The target is a bacterial thioesterase.

Target sequence: MFNSKVTIKSLNKLRNNMVGHVGIEFLEVSEGFIKASMPVDERTTQPFGLLHGGASVVLAETLCSVGALLHIDQEDQVAVGQEINANHIKSVKNGLVYGEAKAIHMGKKTHVWETRIVDEENQLICISRMTVAIITKKK

Starting minibinder: SSANDERVVDTLAEGFGGNKKAARKLLEALLEALKKDEKKFDALTAAYARRAAKRNGLSKEEEEEIKEDVKEMIIVLNLFRNQ

Here is the predicted structure of the unmutated complex.
């Protein structure tokens, strides 16, 4: 089920989209788990200079979407984001944040992934949950 | 057919003197081989790396770097391409 041939080296190769634009770097990947960092700087801050809550959601969305992709049959299936929610706990003004996404449920039709985002002091800044729809391709 | 496909084509074209047609042909062969035939995938990436290294007068170490970079690039392109 889990595609163990995909490494963080692979995931970090195609960064010419929002993931690369906001500076997300994948750090770990394994069955049911994926981790990345994101900078807190001009790419990801709101006008007052704090990490934008939406940037945290981009990190969570990215981790859960890639996590789901790694656990489906990509030949026959697509993974589509259906719902994401987030609670923003603590503000951050510089440095890096780290997101860890864990699979809570990996069903035939849906995945549920939970992301915890922490600052460099390991303090929780955001908790997020995402439902990913798994859709069978038409032949 | 995607923006990611074209960026990979641009990278591969460097080993063909900018010839995007040759690069596209190689890309399709690499994607097919990755799916069906691991030995062919390894052989195609090795052959490309040798071509690119010879074209640019690169070391054996740099040739191995190209080989691994191409492999990882094709793996991630394949992961996202079907989405």
């Amino acid at each position: 089920m889990f595609n163990s041939k995909v490494t963080i080296k692979s995931l970090n190769k195609l960064r010419n989209n929002m993931v690369g634009h906001v500076g997300i770097e994948f750090l770990e990947v394994s069955e049911g788990f994926i981790k990345a960092s994101m900078p807190v700087d001009e790419r990801t801050t709101q006008p007052f200079g704090l990490l934008h809550g939406g940037a945290s959601v981009v990190l969570a969305e990215t981790l859960c979407s890639v996590g789901a992709l790694l656990h489906i049959d990509q030949e026959d299936q697509v993974a589509v984001g259906q719902e994401i929610n987030a609670n923003h706990i603590k503000s951050v003004k510089n440095g890096l944040v780290y997101g860890e996404a864990k699979a809570i449920h990996m069903g035939k039709k849906t995945h549920v992934w939970e992301t915890r985002i922490v600052d460099e002091e390991n303090q929780l800044i955001c908790i997020s949950r995402m439902t990913v729809a798994i859709i069978t391709k038409k032949k | 057919s995607s923006a990611n496909d074209e960026r990979v084509v641009d990278t591969l074209a460097e080993g063909f003197g900018g010839n995007k047609k040759a690069a596209r042909k190689l890309l399709e062969a690499l994607l097919e081989a990755l799916k069906k035939d691991e030995k062919k995938f390894d052989a195609l990436t090795a052959a490309y790396a040798r071509r690119a290294a010879k074209r640019n007068g690169l070391s054996k170490e740099e040739e191995e770097e190209i080989k691994e970079d191409v492999k990882e690039m094709i793996i991630v392109l394949n992961l996202f391409r079907n989405q």

All structures and outcomes here are computed, with binding judged from how modelled interfaces score rather than from measurement.

Q: What does R7K/E72R/L79R do to the starting binder? In helix 1, R7 touches target N16. In helix 4, E72 hydrogen-bonds to target T7 and S10 beside K9 and K13, while L79 rests against target V6, L69, L70 and Q74.

A: The mutant is far inferior by the score and yields no reliable complex. Arginine probably suits neither the lysines around position 72 nor the hydrophobic patch around 79.

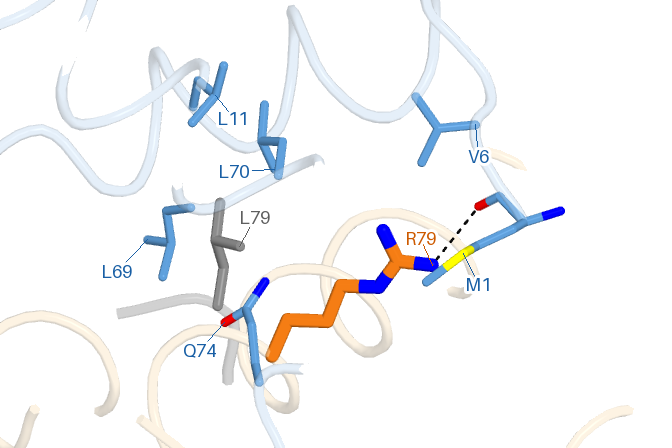
L79R near target V6, L69 and L70, with the old side chain gray, the new one orange and target residues blue. Here and below, any dashes link polar atoms that lie close in one sampled model; a bond that most other predictions lack is treated as absent in the text.

Q: How does R7Q/V76L/L79F fare? Besides changing positions 7 and 79, it replaces the helix 4 valine that lies against target S10, L11 and L14.

A: Predicted binding is much worse, and the placement is uncertain. Two nearby side chains grow at once, so crowding is possible.

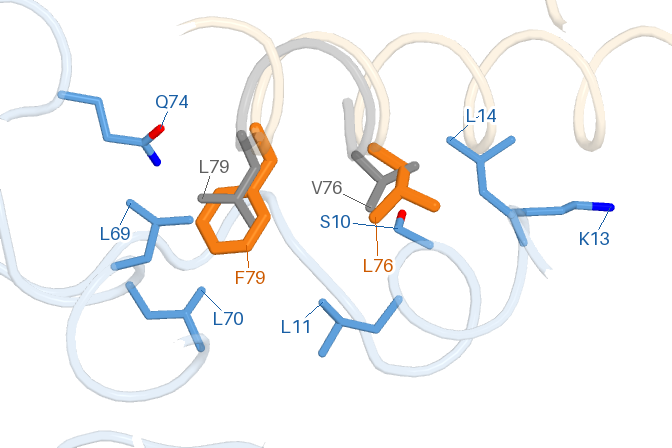
L79F and V76L with target L11, L14, L69 and L70.

Q: What about D69E/L77M/N82E? In helix 4, D69 forms a salt bridge with target K13 and L77 touches target L14. In the binder's tail, N82 makes a backbone hydrogen bond with target K137.

A: It underperforms in silico. The glutamates pair with target K13 and K137, but M77 finds no lasting contact, and binder L79 and Q83 lose their links to target Q74 and Q77. An added salt bridge apparently cannot offset these losses.

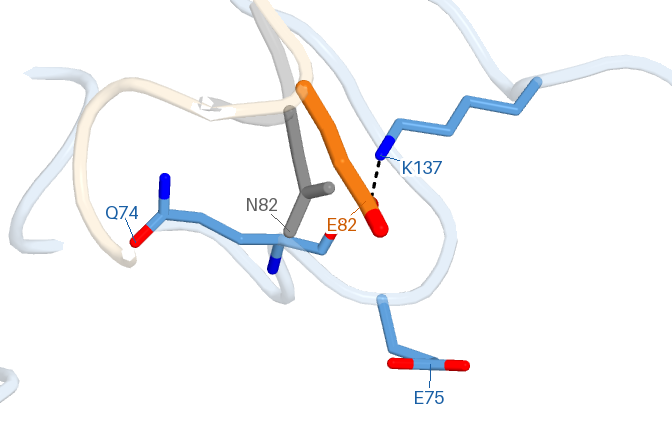
N82E with target Q74, E75 and K137.

Q: How does K35N/E72T/N82S compare? K35, in helix 2, pairs with target E75, while E72 and N82 bond to target T7, S10 and K137.

A: It scores as far inferior, with no dependable binding mode. Removing two charges and shortening three polar side chains may cost too many links at once.

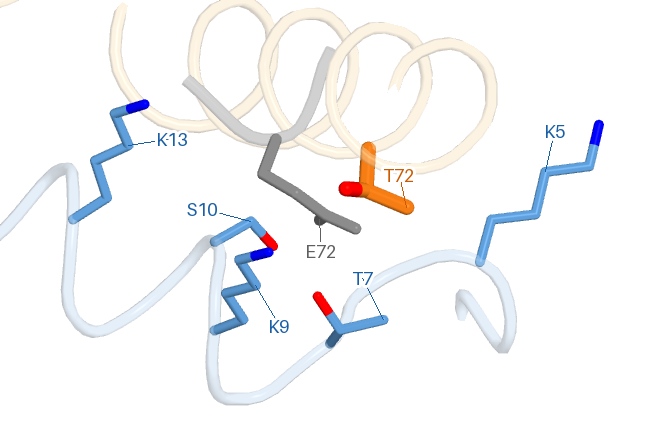
E72T with target T7, K9, S10 and K13.

Q: What follows from E72N/M73Y/L79F? All lie in helix 4, where E72 bonds to target T7 and S10, M73 only grazes target K13, and L79 meets the hydrophobic patch.

A: This mutant is predicted to bind better and replaces the start as the current lead. N72 keeps the bond to target S10, and Y73 packs against target K13. F79 adds target L11 and V66 to its neighbours, plus a backbone hydrogen bond with Q74. Fuller aromatic packing plausibly outweighs a few contacts lost elsewhere, though the three mutations share the credit. Since L79F also appeared in the second mutant, its companions evidently matter.

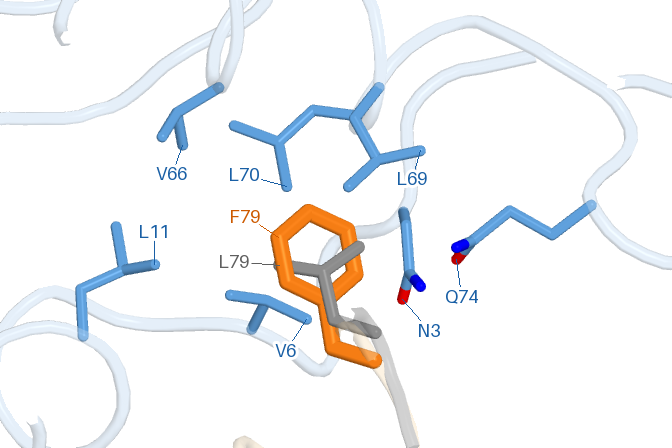
L79F among target V6, L11, V66, L69, L70 and Q74.

Q: What does R7Q/I75V/F79L do to the current lead? R7 touches target N16, I75 in helix 4 lies on target V6 and S10, and F79 covers the patch.

A: The result is inferior by the score. Q7 bonds to the backbone of target K13 and V75 keeps both neighbours, but L79 gives up target L11, V66 and Q74. Leucine probably underfills the site.

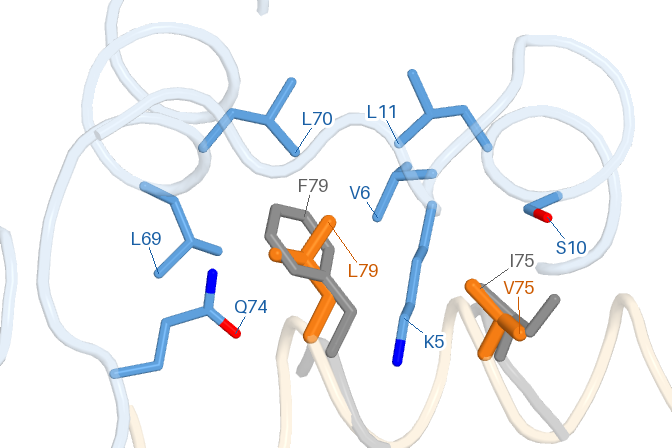
F79L and I75V with target V6, S10, L11, L69 and L70.

Q: How about Y73T/F79H/F80V? Y73 leans on target K13, F79 sits in the patch, and its helix 4 neighbour F80 touches target L14 and L69.

A: It underperforms badly in silico and cannot be placed with confidence. Two rings disappear and a third turns polar, likely stripping away much of the hydrophobic packing.

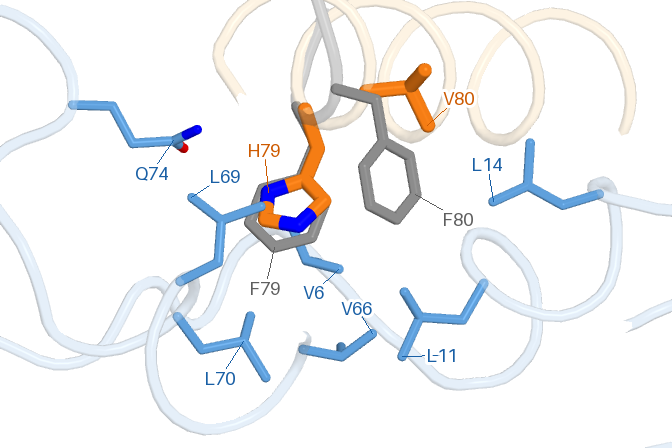
F79H and F80V, overlaid on the current lead's pose, with target L11, L14, V66 and L69.

Q: What is the effect of R7Q/K39A/K71E? R7 contacts target N16, whereas K39 in helix 3 and K71 in helix 4 have no stable target partner.

A: The score is essentially unchanged, so the current lead stays. Q7 touches target L14 and bonds to the K13 backbone, A39 and E71 remain unengaged, and binder E68 gains a salt bridge with target K9. These peripheral positions seem tolerant, which casts suspicion on the mutations that accompanied R7Q earlier.

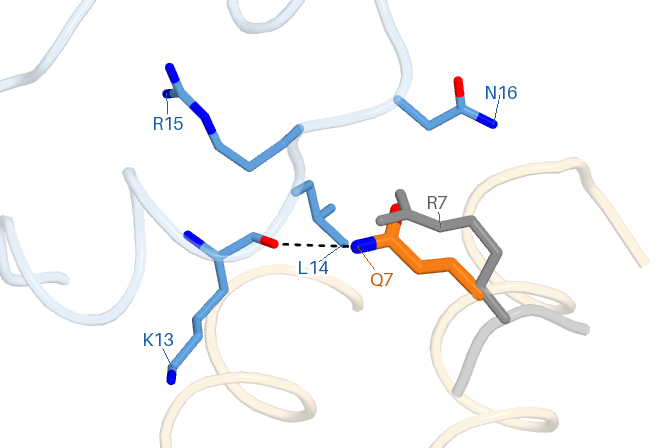
R7Q with target K13, L14, R15 and N16.

Q: Where does N72Q/F79S/F80W land? N72 bonds to target S10 between K9 and K13, and the two phenylalanines cover target leucines including L14 and L69.

A: Binding is predicted to be far worse, with no trustworthy pose. Small, polar serine would leave the patch uncovered, and tryptophan next door apparently cannot compensate.

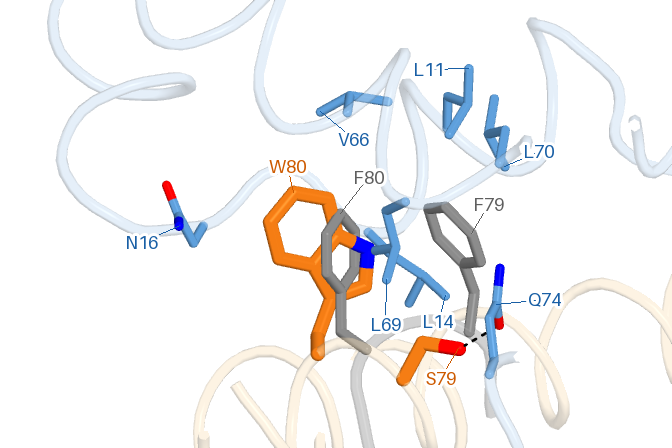
F79S and F80W with target L11, L14, V66, L69 and L70.

Q: What happens with K35I/N72Q/F79M? K35 pairs with target E75, N72 bonds to target S10, and F79 spans the patch.

A: By the score, this is far inferior. I35 touches target E75 without a charge pair, Q72 shifts to the backbone of target K5 and T7, and M79 loses target V6, L11 and V66. Binder D69 trades target K13 for K9, and I75 loses its packing, suggesting that helix 4 has slipped.

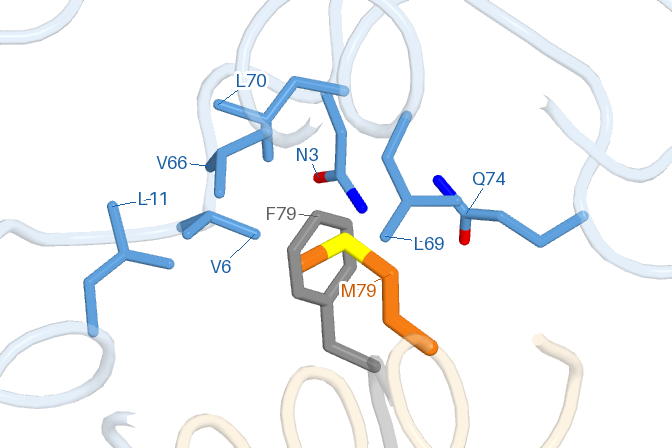
F79M with target V6, L11, V66, L69, L70 and Q74.

Q: How does E38D/V76A/F79P perform? E38, in helix 3, forms a salt bridge with target K5, V76 touches target S10 and L14, and F79 occupies the patch.

A: It falls far behind in silico, and no convincing complex emerges. Proline is the likeliest cause, as it removes the ring and can disrupt the helix.

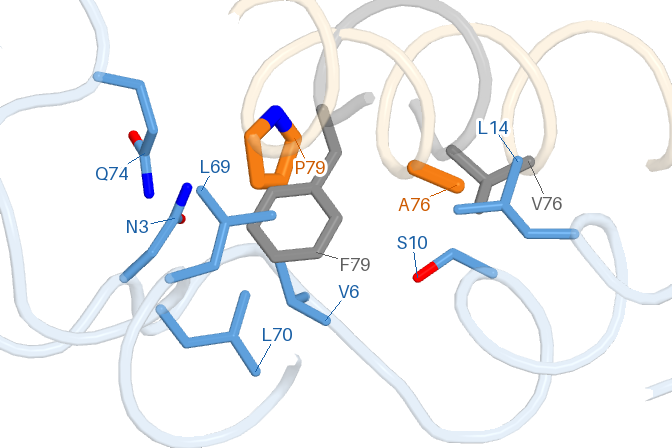
F79P and V76A with target V6, S10, L14, L69 and L70.

Q: What comes of K35D/Y73D/Q83V? K35 pairs with target E75 and Y73 packs against target K13. The terminal Q83 touches target V78 and bonds to the A79 backbone.

A: Much worse binding is predicted, with the pose unresolved. D35 may repel target E75, D73 lacks a broad packing surface, and valine's side chain cannot hydrogen-bond.

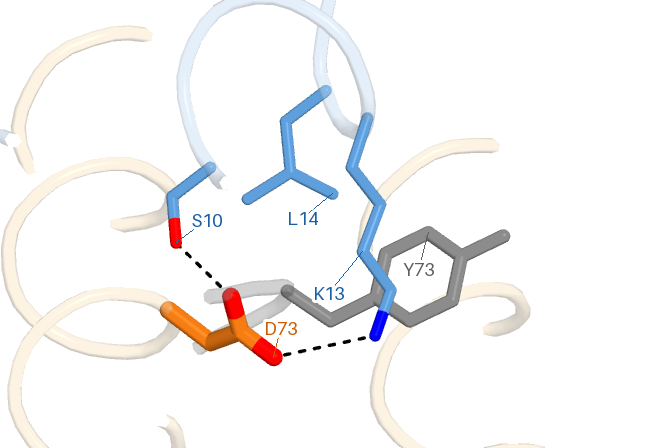
Y73D with target S10, K13 and L14.

Q: How does V9I/E38P/Y73S rank? Binder V9, in helix 1, has no regular target contact, E38 pairs with target K5, and Y73 rests on target K13.

A: It is inferior by the score. I9 and P38 make no persistent contact, and S73 hardly reaches target K13. Losing both lysine interactions probably explains the drop.

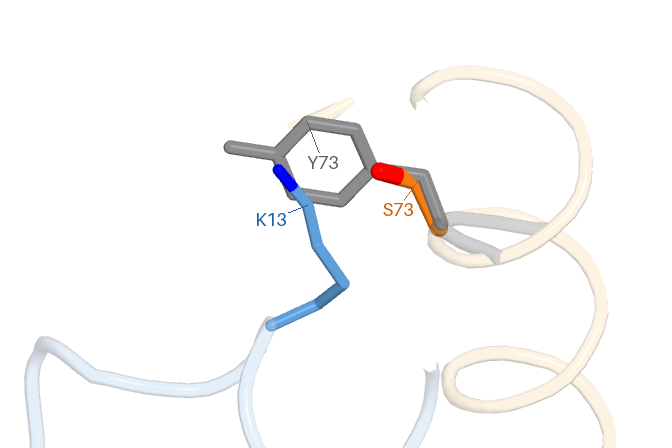
Y73S beside target K13.

Q: What about E38D/Y73H/I75L? The old residues meet target K5, K13, and V6 with S10, respectively.

A: The mutant is predicted to bind worse. D38 keeps the salt bridge and H73 still packs against target K13, but L75 leaves target V6 and only brushes K5 and S10. Branching close to the backbone, as in isoleucine and valine, may fit position 75 better.

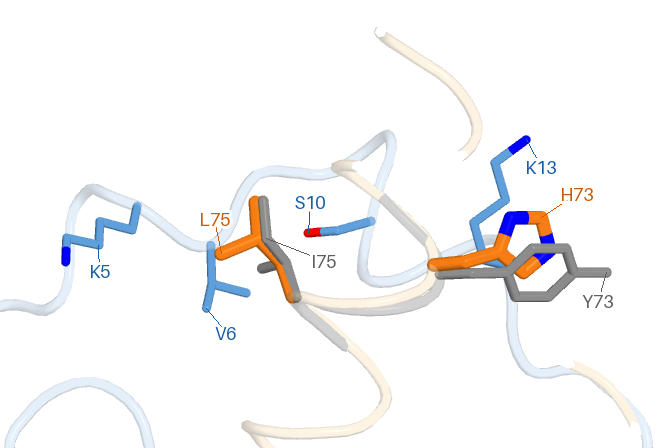
I75L and Y73H with target K5, V6, S10 and K13.

Q: What does R7L/N72A/F79Q bring? R7 touches target N16, N72 bonds to target S10, and F79 lies in the patch.

A: It underperforms by a wide margin in silico, without a reliable pose. Alanine cannot make the side-chain hydrogen bond, and glutamine is probably too polar for the patch.

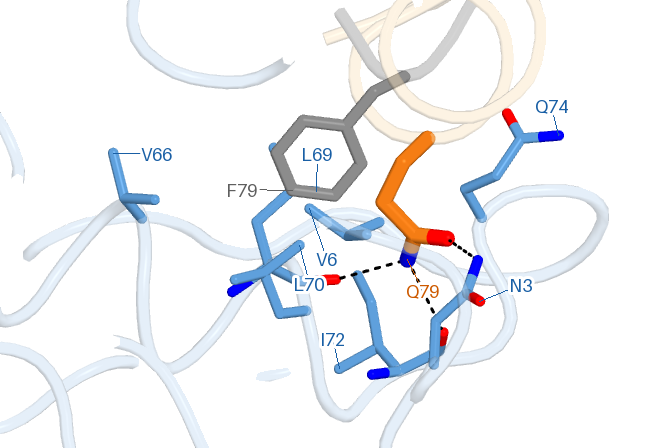
F79Q with target V6, V66, L69, L70 and Q74.

Q: How does Y73H/I75P/V76E turn out? These helix 4 positions pack against target K13, V6 with S10, and S10 with L14, respectively.

A: Predicted binding is far worse, and the binder's position is unsettled. Proline likely distorts the helix, while glutamate would press a charge against target L14.

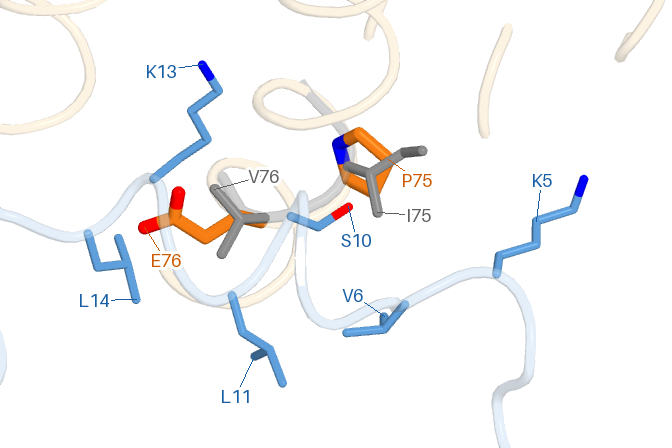
V76E and I75P, overlaid on the current lead's pose, with target V6, S10, L11 and L14.

Q: What is the result of N4D/L34E/V76A? In the current lead, N4 in helix 1 and L34 in helix 2 make no lasting target contact, while V76 touches target S10 and L14.

A: This mutant outperforms in silico and becomes the current lead. D4 touches target L14, and E34 gains a salt bridge and a backbone hydrogen bond with target K5. A76 keeps both neighbours, while target L69 trades contact with binder F80 for Q83. The new charge pair may help, and alanine may let the helix sit closer, but neither is tested alone. The result also supports blaming proline when V76A accompanied F79P.

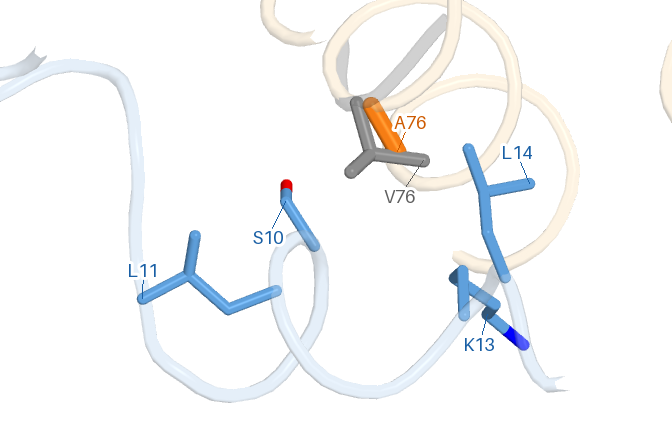
V76A with target S10, L11, K13 and L14.

The best design overall carries E72N/M73Y/L79F and N4D/L34E/V76A. It is far superior to the start by the score, and its interface is modelled with confidence.

Final sequence: SSADDERVVDTLAEGFGGNKKAARKLLEALLEAEKKDEKKFDALTAAYARRAAKRNGLSKEEEEEIKEDVKNYIIALNFFRNQ

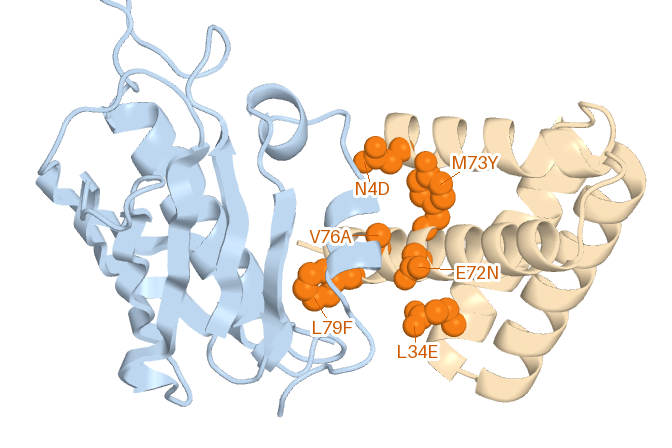
The final complex, with the target pale blue, the binder pale orange and side chains that differ from the start as orange spheres.

The predictions favor a binder whose helix 4 carries the interface, although every mutant combines several changes, so individual preferences are inferences. Position 79 appears to want phenylalanine, reaching target V6, L11, V66, L69 and L70, with binder F80 covering target L11 and L14. Isoleucine suits position 75 against target V6, and a small nonpolar residue suits 76 against target S10 and L14. Asparagine at 72 supplies a hydrogen bond to target S10, and tyrosine at 73 lies across target K13 and L14.

Around this core, the predictions favor acidic side chains facing target lysines, with binder D69 at K13 and E34 at K5, and a glutamine at 83 bonding to the backbone of target A79. They disfavor proline in helix 4, polar, charged or slimmer replacements at 79, bulk or charge at 76, and small side chains at 73.